The starting design is a nanobody set against a TolB family protein from Actinomycetes, and it uses all three CDRs to reach a patch made mostly of loops. Structures and binding effects alike are computed here, not measured.

Target sequence: MFMSGMDTHVYRGALTGGPVERVTPEDGRWHFLHGVSPDGTRLAYVEIATMEQPVGRLVVLSSDGTTRTVDTGPDHLDGPEWSPDGAWIYFNTEGFTTAPGHAQLARVPDGGGPVERLAATGTVDWFPHLSPDGAYATSISFPAGTLGHPADLDVEVRLVATSDWTTPLRRYPLHGGQGTLNVNSWAPDSSRFAYVAYPIG

Starting nanobody: QVQLVESGGGLVQPGGSLRLSCAASGSSVSRYTMGWYRQAPGEQRESVASMKTNGKLWYADSVKGRFTISRDNAKNTVALQMNSLKPEDTAVYYCHAVFKFGDDVSEYWGQGTQVTVSS

Folding the sequences together gives this model.
Amino acid sequence: MFMSGMDTHVYRGALTGGPVERVTPEDGRWHFLHGVSPDGTRLAYVEIATMEQPVGRLVVLSSDGTTRTVDTGPDHLDGPEWSPDGAWIYFNTEGFTTAPGHAQLARVPDGGGPVERLAATGTVDWFPHLSPDGAYATSISFPAGTLGHPADLDVEVRLVATSDWTTPLRRYPLHGGQGTLNVNSWAPDSSRFAYVAYPIG
Amino acid sequence: QVQLVESGGGLVQPGGSLRLSCAASGSSVSRYTMGWYRQAPGEQRESVASMKTNGKLWYADSVKGRFTISRDNAKNTVALQMNSLKPEDTAVYYCHAVFKFGDDVSEYWGQGTQVTVSS
């Protein structure tokens, strides 16, 4: 993802090197890549149209260059990621409560539909990541009142079964934050995941 | 980037009202989640009220029904109307702005204005 000061774009390149190709439209907007569909034919990104109203929307880009907006409501969202079967897009959103920065984990059907809140929590919850087999998920929780996903604070990585997002199987308290769980780190066999902790003195 | 200056603080009797104003310069208030915080002596700074860029409002339980946050885009100001003031509302009140853009979160603070509610 590259910023020009006037817009940002998603690019792709061959693993063997060579030139990169811009895949997002040249429309003067900011595009922030987060997900690739399970079959590899679609991209999910957050698009911001103007700096006057800098709340993004979820956009799905198909291989033929067409785009579709997925309605997630008018509030901040981040981290859109498909389920392994392609049926759902998971993300975090501030749309369920009015408290500033109160991100909660959510999903929406791939083809659109009602947004589902996965668990109602008092913490600020970011970045749902599903295991490849679809049985488990991880996320990171920040203290109540946190704005964004800052660095250098006490956070908690949570492991759930996707059959019950409300009761974590494991909780991993750590000093961390930005970078700890921003991207999906599940092993391909769904047996393990990684996260980054910040060392303390 | 955005500079925030509060005004309208002062001394008022219990049950009285005050209107705080926050003048912004360098950027439009419409781009920010605007809010008010307060800090009493010996206490942690606490959020009082906020308005998201989409107009959604939030109030702390201790002030709900008594305080109203509002925004005037033409004057580039945010206000806090404080009614039915109580001694426990005594604090320095700060204007606060949050700008989110992609992964970036920036916070901006005013210098504060003293509100004293005393019988």
């Amino acid at each position: 993802m590259f910023m020009s000061g006037m817009d940002t774009h998603v690019y792709r390149g061959a693993l063997t090197g060579g030139p990169v190709e811009r895949v997002t439209p040249e429309d003067g907007r900011w595009h922030f890549l987060h997900g690739v569909s399970p079959d590899g034919t679609r991209l999910a990104y957050v698009e911001i149209a103007t700096m006057e109203q800098p709340v993004g929307r979820l956009v799905v880009l198909s291989s033929d260059g067409t785009t579709r907006t997925v309605d997630t409501g008018p509030d901040h969202l981040d981290g859109p990621e498909w389920s392994p079967d392609g049926a759902w897009i998971y993300f975090n959103t501030e749309g369920f409560t009015t408290a500033p920065g109160h991100a909660q984990l959510a999903r929406v059907p791939d083809g659109g539909g009602p947004v589902e809140r996965l668990a109602a929590t008092g913490t600020v919850d970011w970045f749902p990541h599903l295991s490849p087999d679809g049985a488990y998920a991880t996320s990171i929780s920040f203290p109540a009142g946190t704005l964004g996903h800052p660095a250098d604070l006490d956070v908690e990585v949570r492991l759930v079964a996707t059959s019950d997002w409300t009761t974590p199987l494991r909780r991993y308290p750590l000093h961390g934050g930005q970078g700890t769980l921003n991207v999906n780190s599940w092993a391909p066999d769904s047996s393990r995941f990684a996260y980054v902790a910040y060392p303390i003195g | 980037q955005v500079q925030l200056v509060e005004s309208g603080g002062g001394l008022v009797q219990p049950g009285g009202s005050l209107r705080l104003s926050c003048a912004a310069s360098g950027s439009s208030v419409s781009r920010y989640t605007m809010g008010w915080y307060r800090q009493a002596p010996g206490e942690q700074r606490e959020s009082v009220a906020s308005m998201k860029t989409n107009g959604k409002l939030w109030y702390a339980d201790s002030v709900k029904g008594r305080f109203t946050i509002s925004r005037d885009n033409a004057k580039n100001t945010v206000a806090l109307q404080m009614n039915s003031l109580k001694p426990e509302d005594t604090a320095v009140y700060y204007c606060h702005a949050v700008f989110k853009f992609g992964d970036d979160v920036s916070e901006y603070w005013g210098q504060g204005t003293q509100v004293t509610v005393s019988s």

Numbering runs sequentially along each chain, not by an antibody scheme. In CDR1, Arg31 lies against the target's Met51 and Glu52. CDR2 offers Lys52, Asn54 and Lys56 to the target's Asp75, and rests Trp58 on the target loop from Thr98 to Pro100. In CDR3, Phe99 and Phe101 cover the target's Met51 and Pro54, Lys100 pairs with its Glu94, and Asp103 hydrogen-bonds to its His149 while sitting near the like charge of its Asp78. Val98, Val105 and Glu107 gather around target Leu147.

The binder bearing R31F is predicted to underperform the running best, for now the starting design, by a wide margin. Arg31 hydrogen-bonds to the backbone of target Met51 and leans on Glu52. A phenyl ring offers neither a donor nor a positive charge, which may matter beside an acid, but this variant has no reliable pose in which to check.

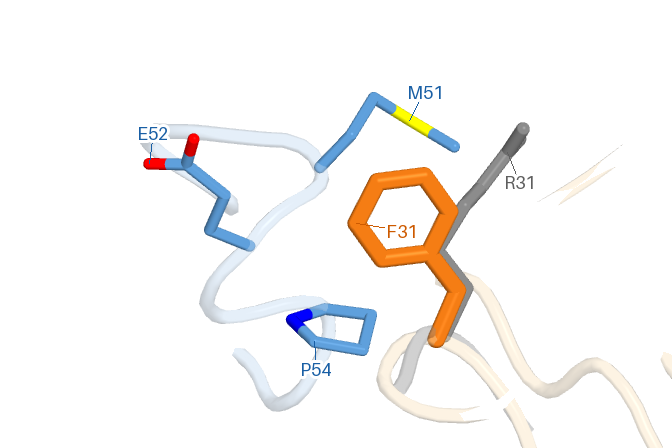
R31F near target Met51, Glu52 and Pro54, with the old side chain gray, the new one orange and the target's residues blue. Throughout, dashed lines are the polar contacts of just the one model drawn; the text goes by what most predictions agree on, which may be fewer bonds.

According to the prediction, the R31K variant binds better than the running best, and replaces it. Lysine gives up the Met51 backbone bond but stays against target Glu52, while binder Lys52 gains contacts with target Thr97 and Thr98. The local contacts do not explain the gain; the shorter cation may let CDR2 settle more closely.

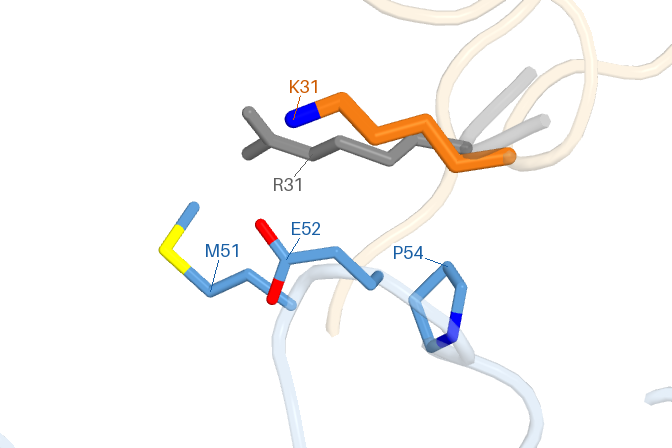
R31K beside target Met51, Glu52 and Pro54.

Carrying K31Q+F99L, the binder is expected to attach less firmly, so Lys31 and Phe99 stay. Gln31 restores the bond to the target's Met51 backbone but has no charge, and Leu99 reaches only Pro54, where the ring also covered Met51. Either swap could be responsible.

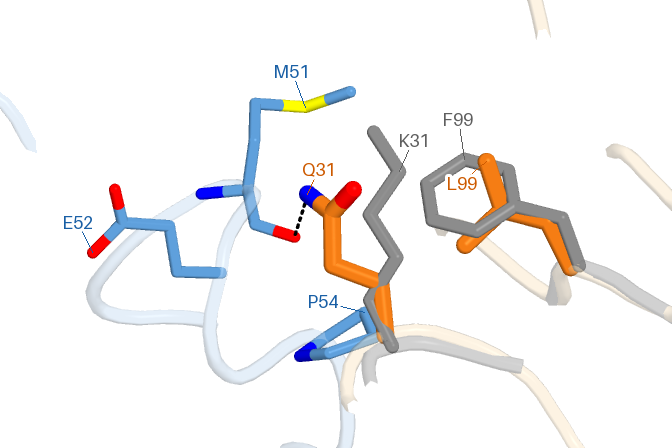
K31Q+F99L with target Met51, Glu52 and Pro54.

Predicted affinity following T33N+N54Y+E107Y turns out much lower, and the swaps are dropped. In the running best, Thr33 touches target Pro100, Asn54 bonds to Asp75 and the Pro74 backbone, and Glu107 lies on Leu147. The variant finds no dependable pose, so the loss cannot be traced to one site.

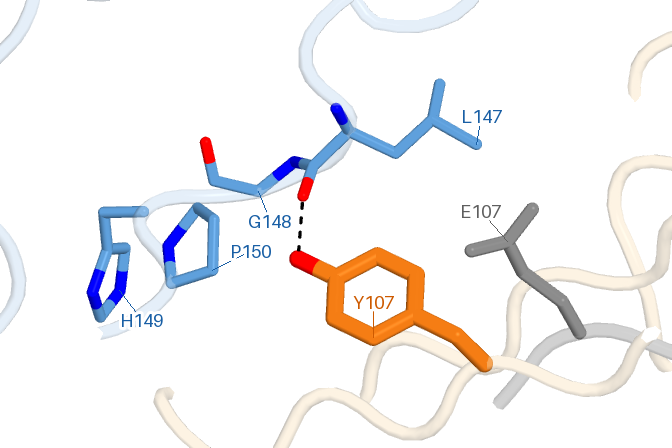
E107Y near target Leu147, Gly148, His149 and Pro150.

The complex with the binder bearing K31E+V105E is predicted to be far looser than with the running best, which stands. Again the placement is uncertain. Both swaps plausibly hurt: one brings an acid toward target Glu52, and the other puts a charge where valine rested on the target's nonpolar Leu147.

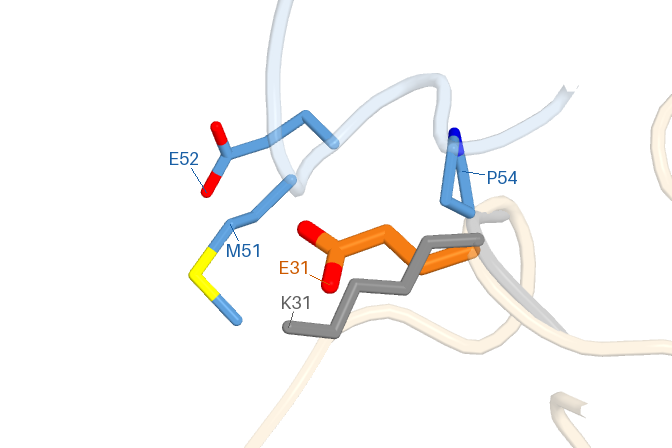
K31E, with the variant laid onto the earlier design's pose, beside target Met51, Glu52 and Pro54.

K52L+H96L+D103Y leaves the modelled hold far looser and is set aside. Leu52 lies on target Pro100 but cannot reproduce lysine's salt bridge to Asp75 or its backbone bonds. Position 96 only grazes target Leu147 either way. Tyr103 leaves target His149 for Phe32, Leu33, His34 and Gln178, and the whole binder shifts, pulling its Asn54 off Pro74 and Asp75. The new contacts apparently cannot make up for the lost CDR2 anchor.

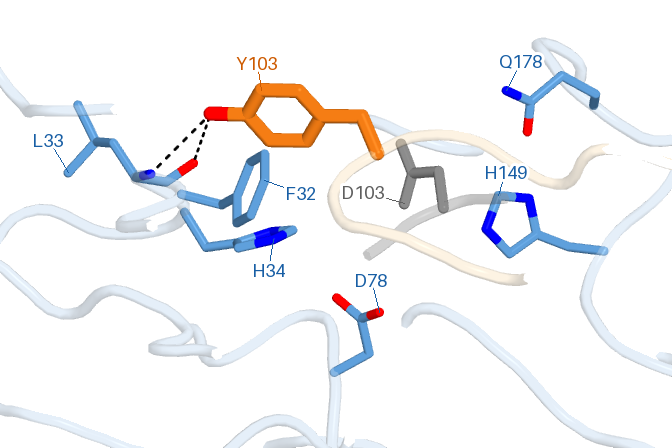
D103Y among target Phe32, Leu33, His34, Asp78, His149 and Gln178.

The binder bearing K52R+D103S is predicted to outperform the running best, and both swaps carry forward. Arg52 keeps lysine's contacts, adding a salt bridge to target Glu94 and a bond to the Ala99 backbone, as suits a broad group with several donors. Ser103 gives up the bond to target His149 but replaces the repulsion from Asp78 with a hydrogen bond. Both changes make chemical sense, and their shares are unknown.

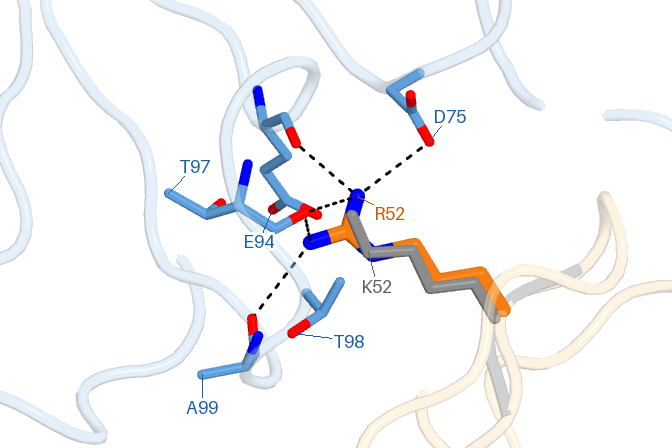
K52R with target Asp75, Glu94, Thr97, Thr98 and Ala99.

By the prediction, the L57I+K100R variant binds better and becomes the running best. The swapped sites reveal little: Ile57 skims target Thr98 as leucine did, and Arg100 keeps lysine's contacts with His76 and Glu94. The benefit may be indirect, since binder Arg52 adds a bond to the target's Thr98 backbone and binder Val98 regains its contact with Leu147.

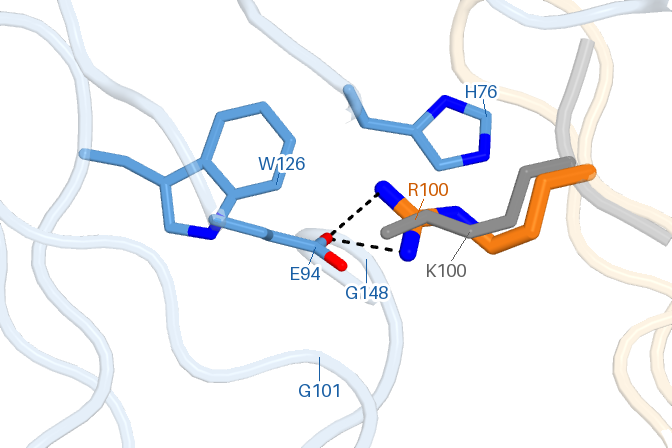
K100R among target His76, Glu94, Gly101, Trp126 and Gly148.

Carrying K56R+H96Y+R100W, the binder is expected to attach much less firmly, and none of these is kept. Arg56 preserves the links to target Asp75 and Gly95, while Tyr96 makes no lasting contact. Trp100 settles on target Pro100, Gly101 and Leu147, abandoning His76 and the Glu94 salt bridge. Leaving that acid without this partner is a plausible cost, though binder Lys31, Trp58 and Phe99 also lose contacts.

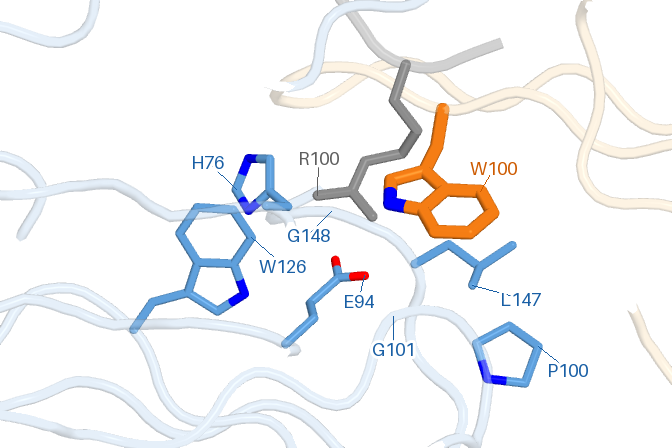
R100W with target His76, Glu94, Pro100, Gly101, Trp126, Leu147 and Gly148.

Computed affinity following N54Q+F101L comes out lower, leaving the running best in place. The longer Gln54 still bonds to target Asp75 but misses the Pro74 backbone. Leu101 retains target Trp30, Ile48 and Met51 but falls short of Pro54. Each swap seems to fit a little less completely.

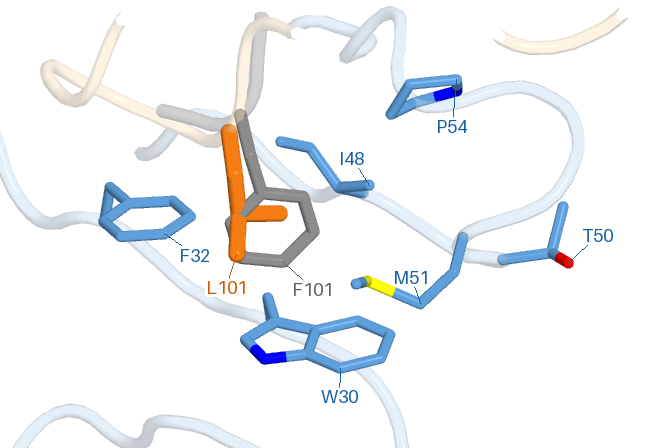
F101L among target Trp30, Phe32, Ile48, Thr50, Met51 and Pro54.

The complex with the binder bearing W58I is predicted to be far looser, so Trp58 stays. Tryptophan spans target Thr98, Ala99 and Pro100, whereas isoleucine reaches only Thr98, and binder Arg52 loses its grip on that threonine. This lone swap suggests that a branched aliphatic group is a poor substitute for a flat ring against this loop.

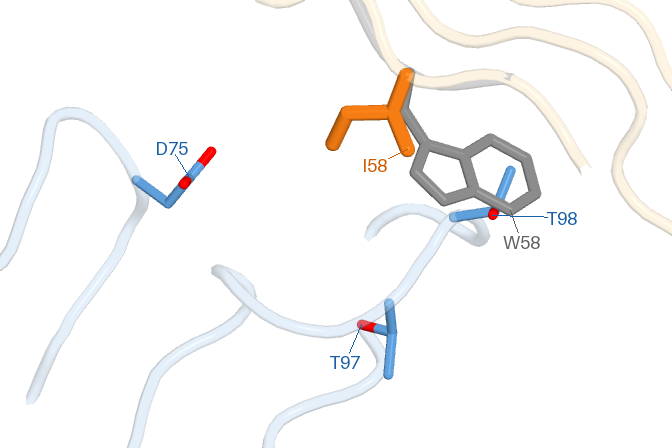
W58I, with the old binder laid onto the new pose, near target Asp75, Thr97 and Thr98.

G102H+S103M leaves the predicted hold about as it was, and is not adopted. His102 rests on target Phe32 and Met103 on His149, both only brushed before. The tip of CDR3 appears to have room for bulk without profiting from it.

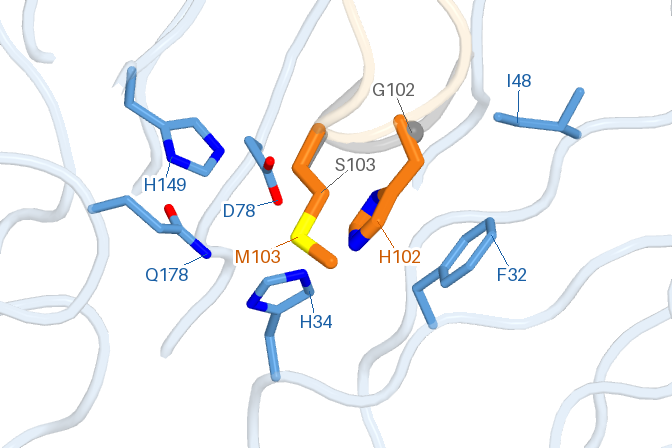
G102H+S103M with target Phe32, His34, Ile48, Asp78, His149 and Gln178.

The binder bearing R52K+F101L+G102Y is predicted to underperform the running best and is passed over. Lys52 holds target Asp75 and the Glu94 backbone but releases Thr97, Thr98 and Ala99. Leu101 loses target Ile48 and Pro54. Tyr102 gains target Phe32 and a bond to His34, seemingly too little in return.

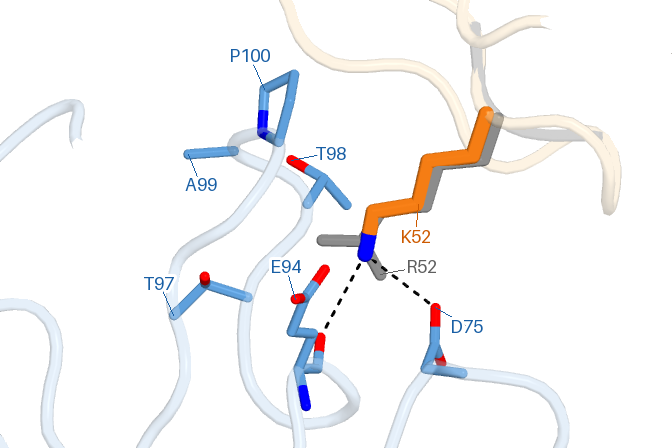
R52K beside target Asp75, Glu94, Thr97, Thr98, Ala99 and Pro100.

According to the prediction, the W58H+F99W+R100Y variant binds better, and it takes over as the running best. His58 lets go of target Pro100 but still covers Thr98 and Ala99, now hydrogen-bonding to both. Trp99 stays on target Pro54 and trades packing against Met51 for a bond to its backbone. Tyr100 exchanges the Glu94 salt bridge for a hydrogen bond, bonds to the target's Gly101 backbone and touches Leu147. Binder Lys31 also forms a salt bridge with Glu52. No swap is isolated, but each new ring combines packing with hydrogen bonding.

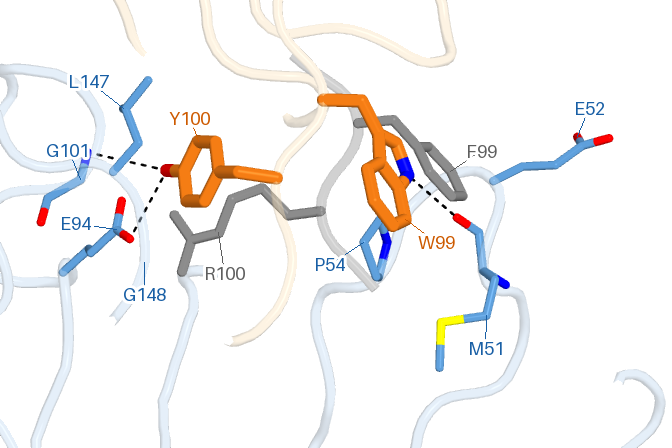
R100Y+F99W with target Met51, Glu52, Pro54, Glu94, Gly101, Leu147 and Gly148.

Carrying H58Y+W99F+Y100K, the binder is expected to attach far less firmly, so the running best is unchanged. Tyr58 covers target Thr98 to Pro100 without histidine's hydrogen bonds, and Phe99 cannot bond to the Met51 backbone. Lys100 restores the Glu94 salt bridge but loses Gly101. The reversal supports the value of those bonds as a set.

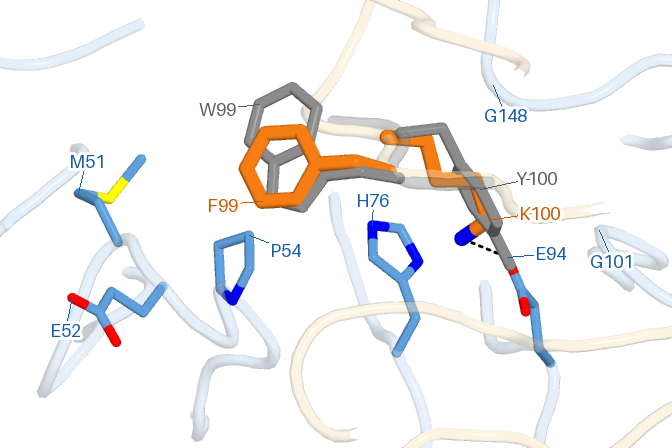
Y100K+W99F with target Met51, Glu52, Pro54, His76, Glu94, Gly101 and Gly148.

The best design overall differs from the start by R31K+K52R+L57I+W58H+F99W+K100Y+D103S. It is predicted to bind far better, with a confidently modelled interface.

Final nanobody: QVQLVESGGGLVQPGGSLRLSCAASGSSVSKYTMGWYRQAPGEQRESVASMRTNGKIHYADSVKGRFTISRDNAKNTVALQMNSLKPEDTAVYYCHAVWYFGSDVSEYWGQGTQVTVSS

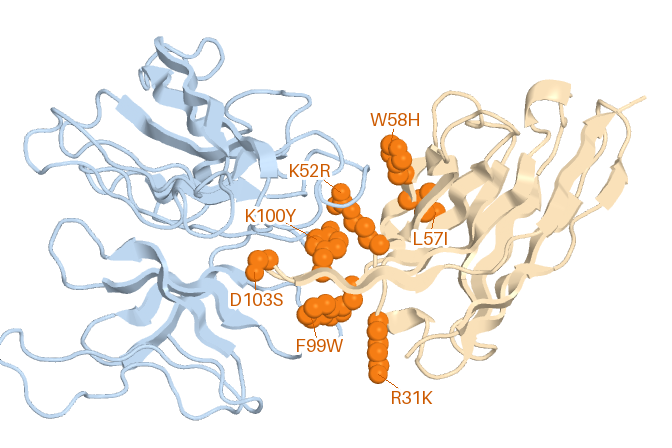
The whole final complex, with the target pale blue, the binder pale orange and the side chains that differ from the start as orange spheres.

The predictions favor a binder that answers this target's acids and exposed loop backbone with hydrogen-bond donors. In CDR2, that means Arg52 between target Asp75 and Glu94, supported by Asn54 and Lys56. In CDR1, it means lysine at 31, facing target Glu52. Rings that also hydrogen-bond do best as a group: His58 on target Thr98 and Ala99, Trp99 at Met51 and Pro54, and Tyr100 at Glu94 and Gly101. Phe101 and the valines at 98 and 105 supply nonpolar cover for the target's Ile48, Pro54 and Leu147, while small, neutral residues suffice at 102 and 103.

The clearest things to avoid are phenylalanine at 31 and isoleucine at 58, each tested alone. Combined swaps also argue against acids at 31 or 105, leucine at 52, 99 or 101, and a residue at 100 that leaves target Glu94 unanswered.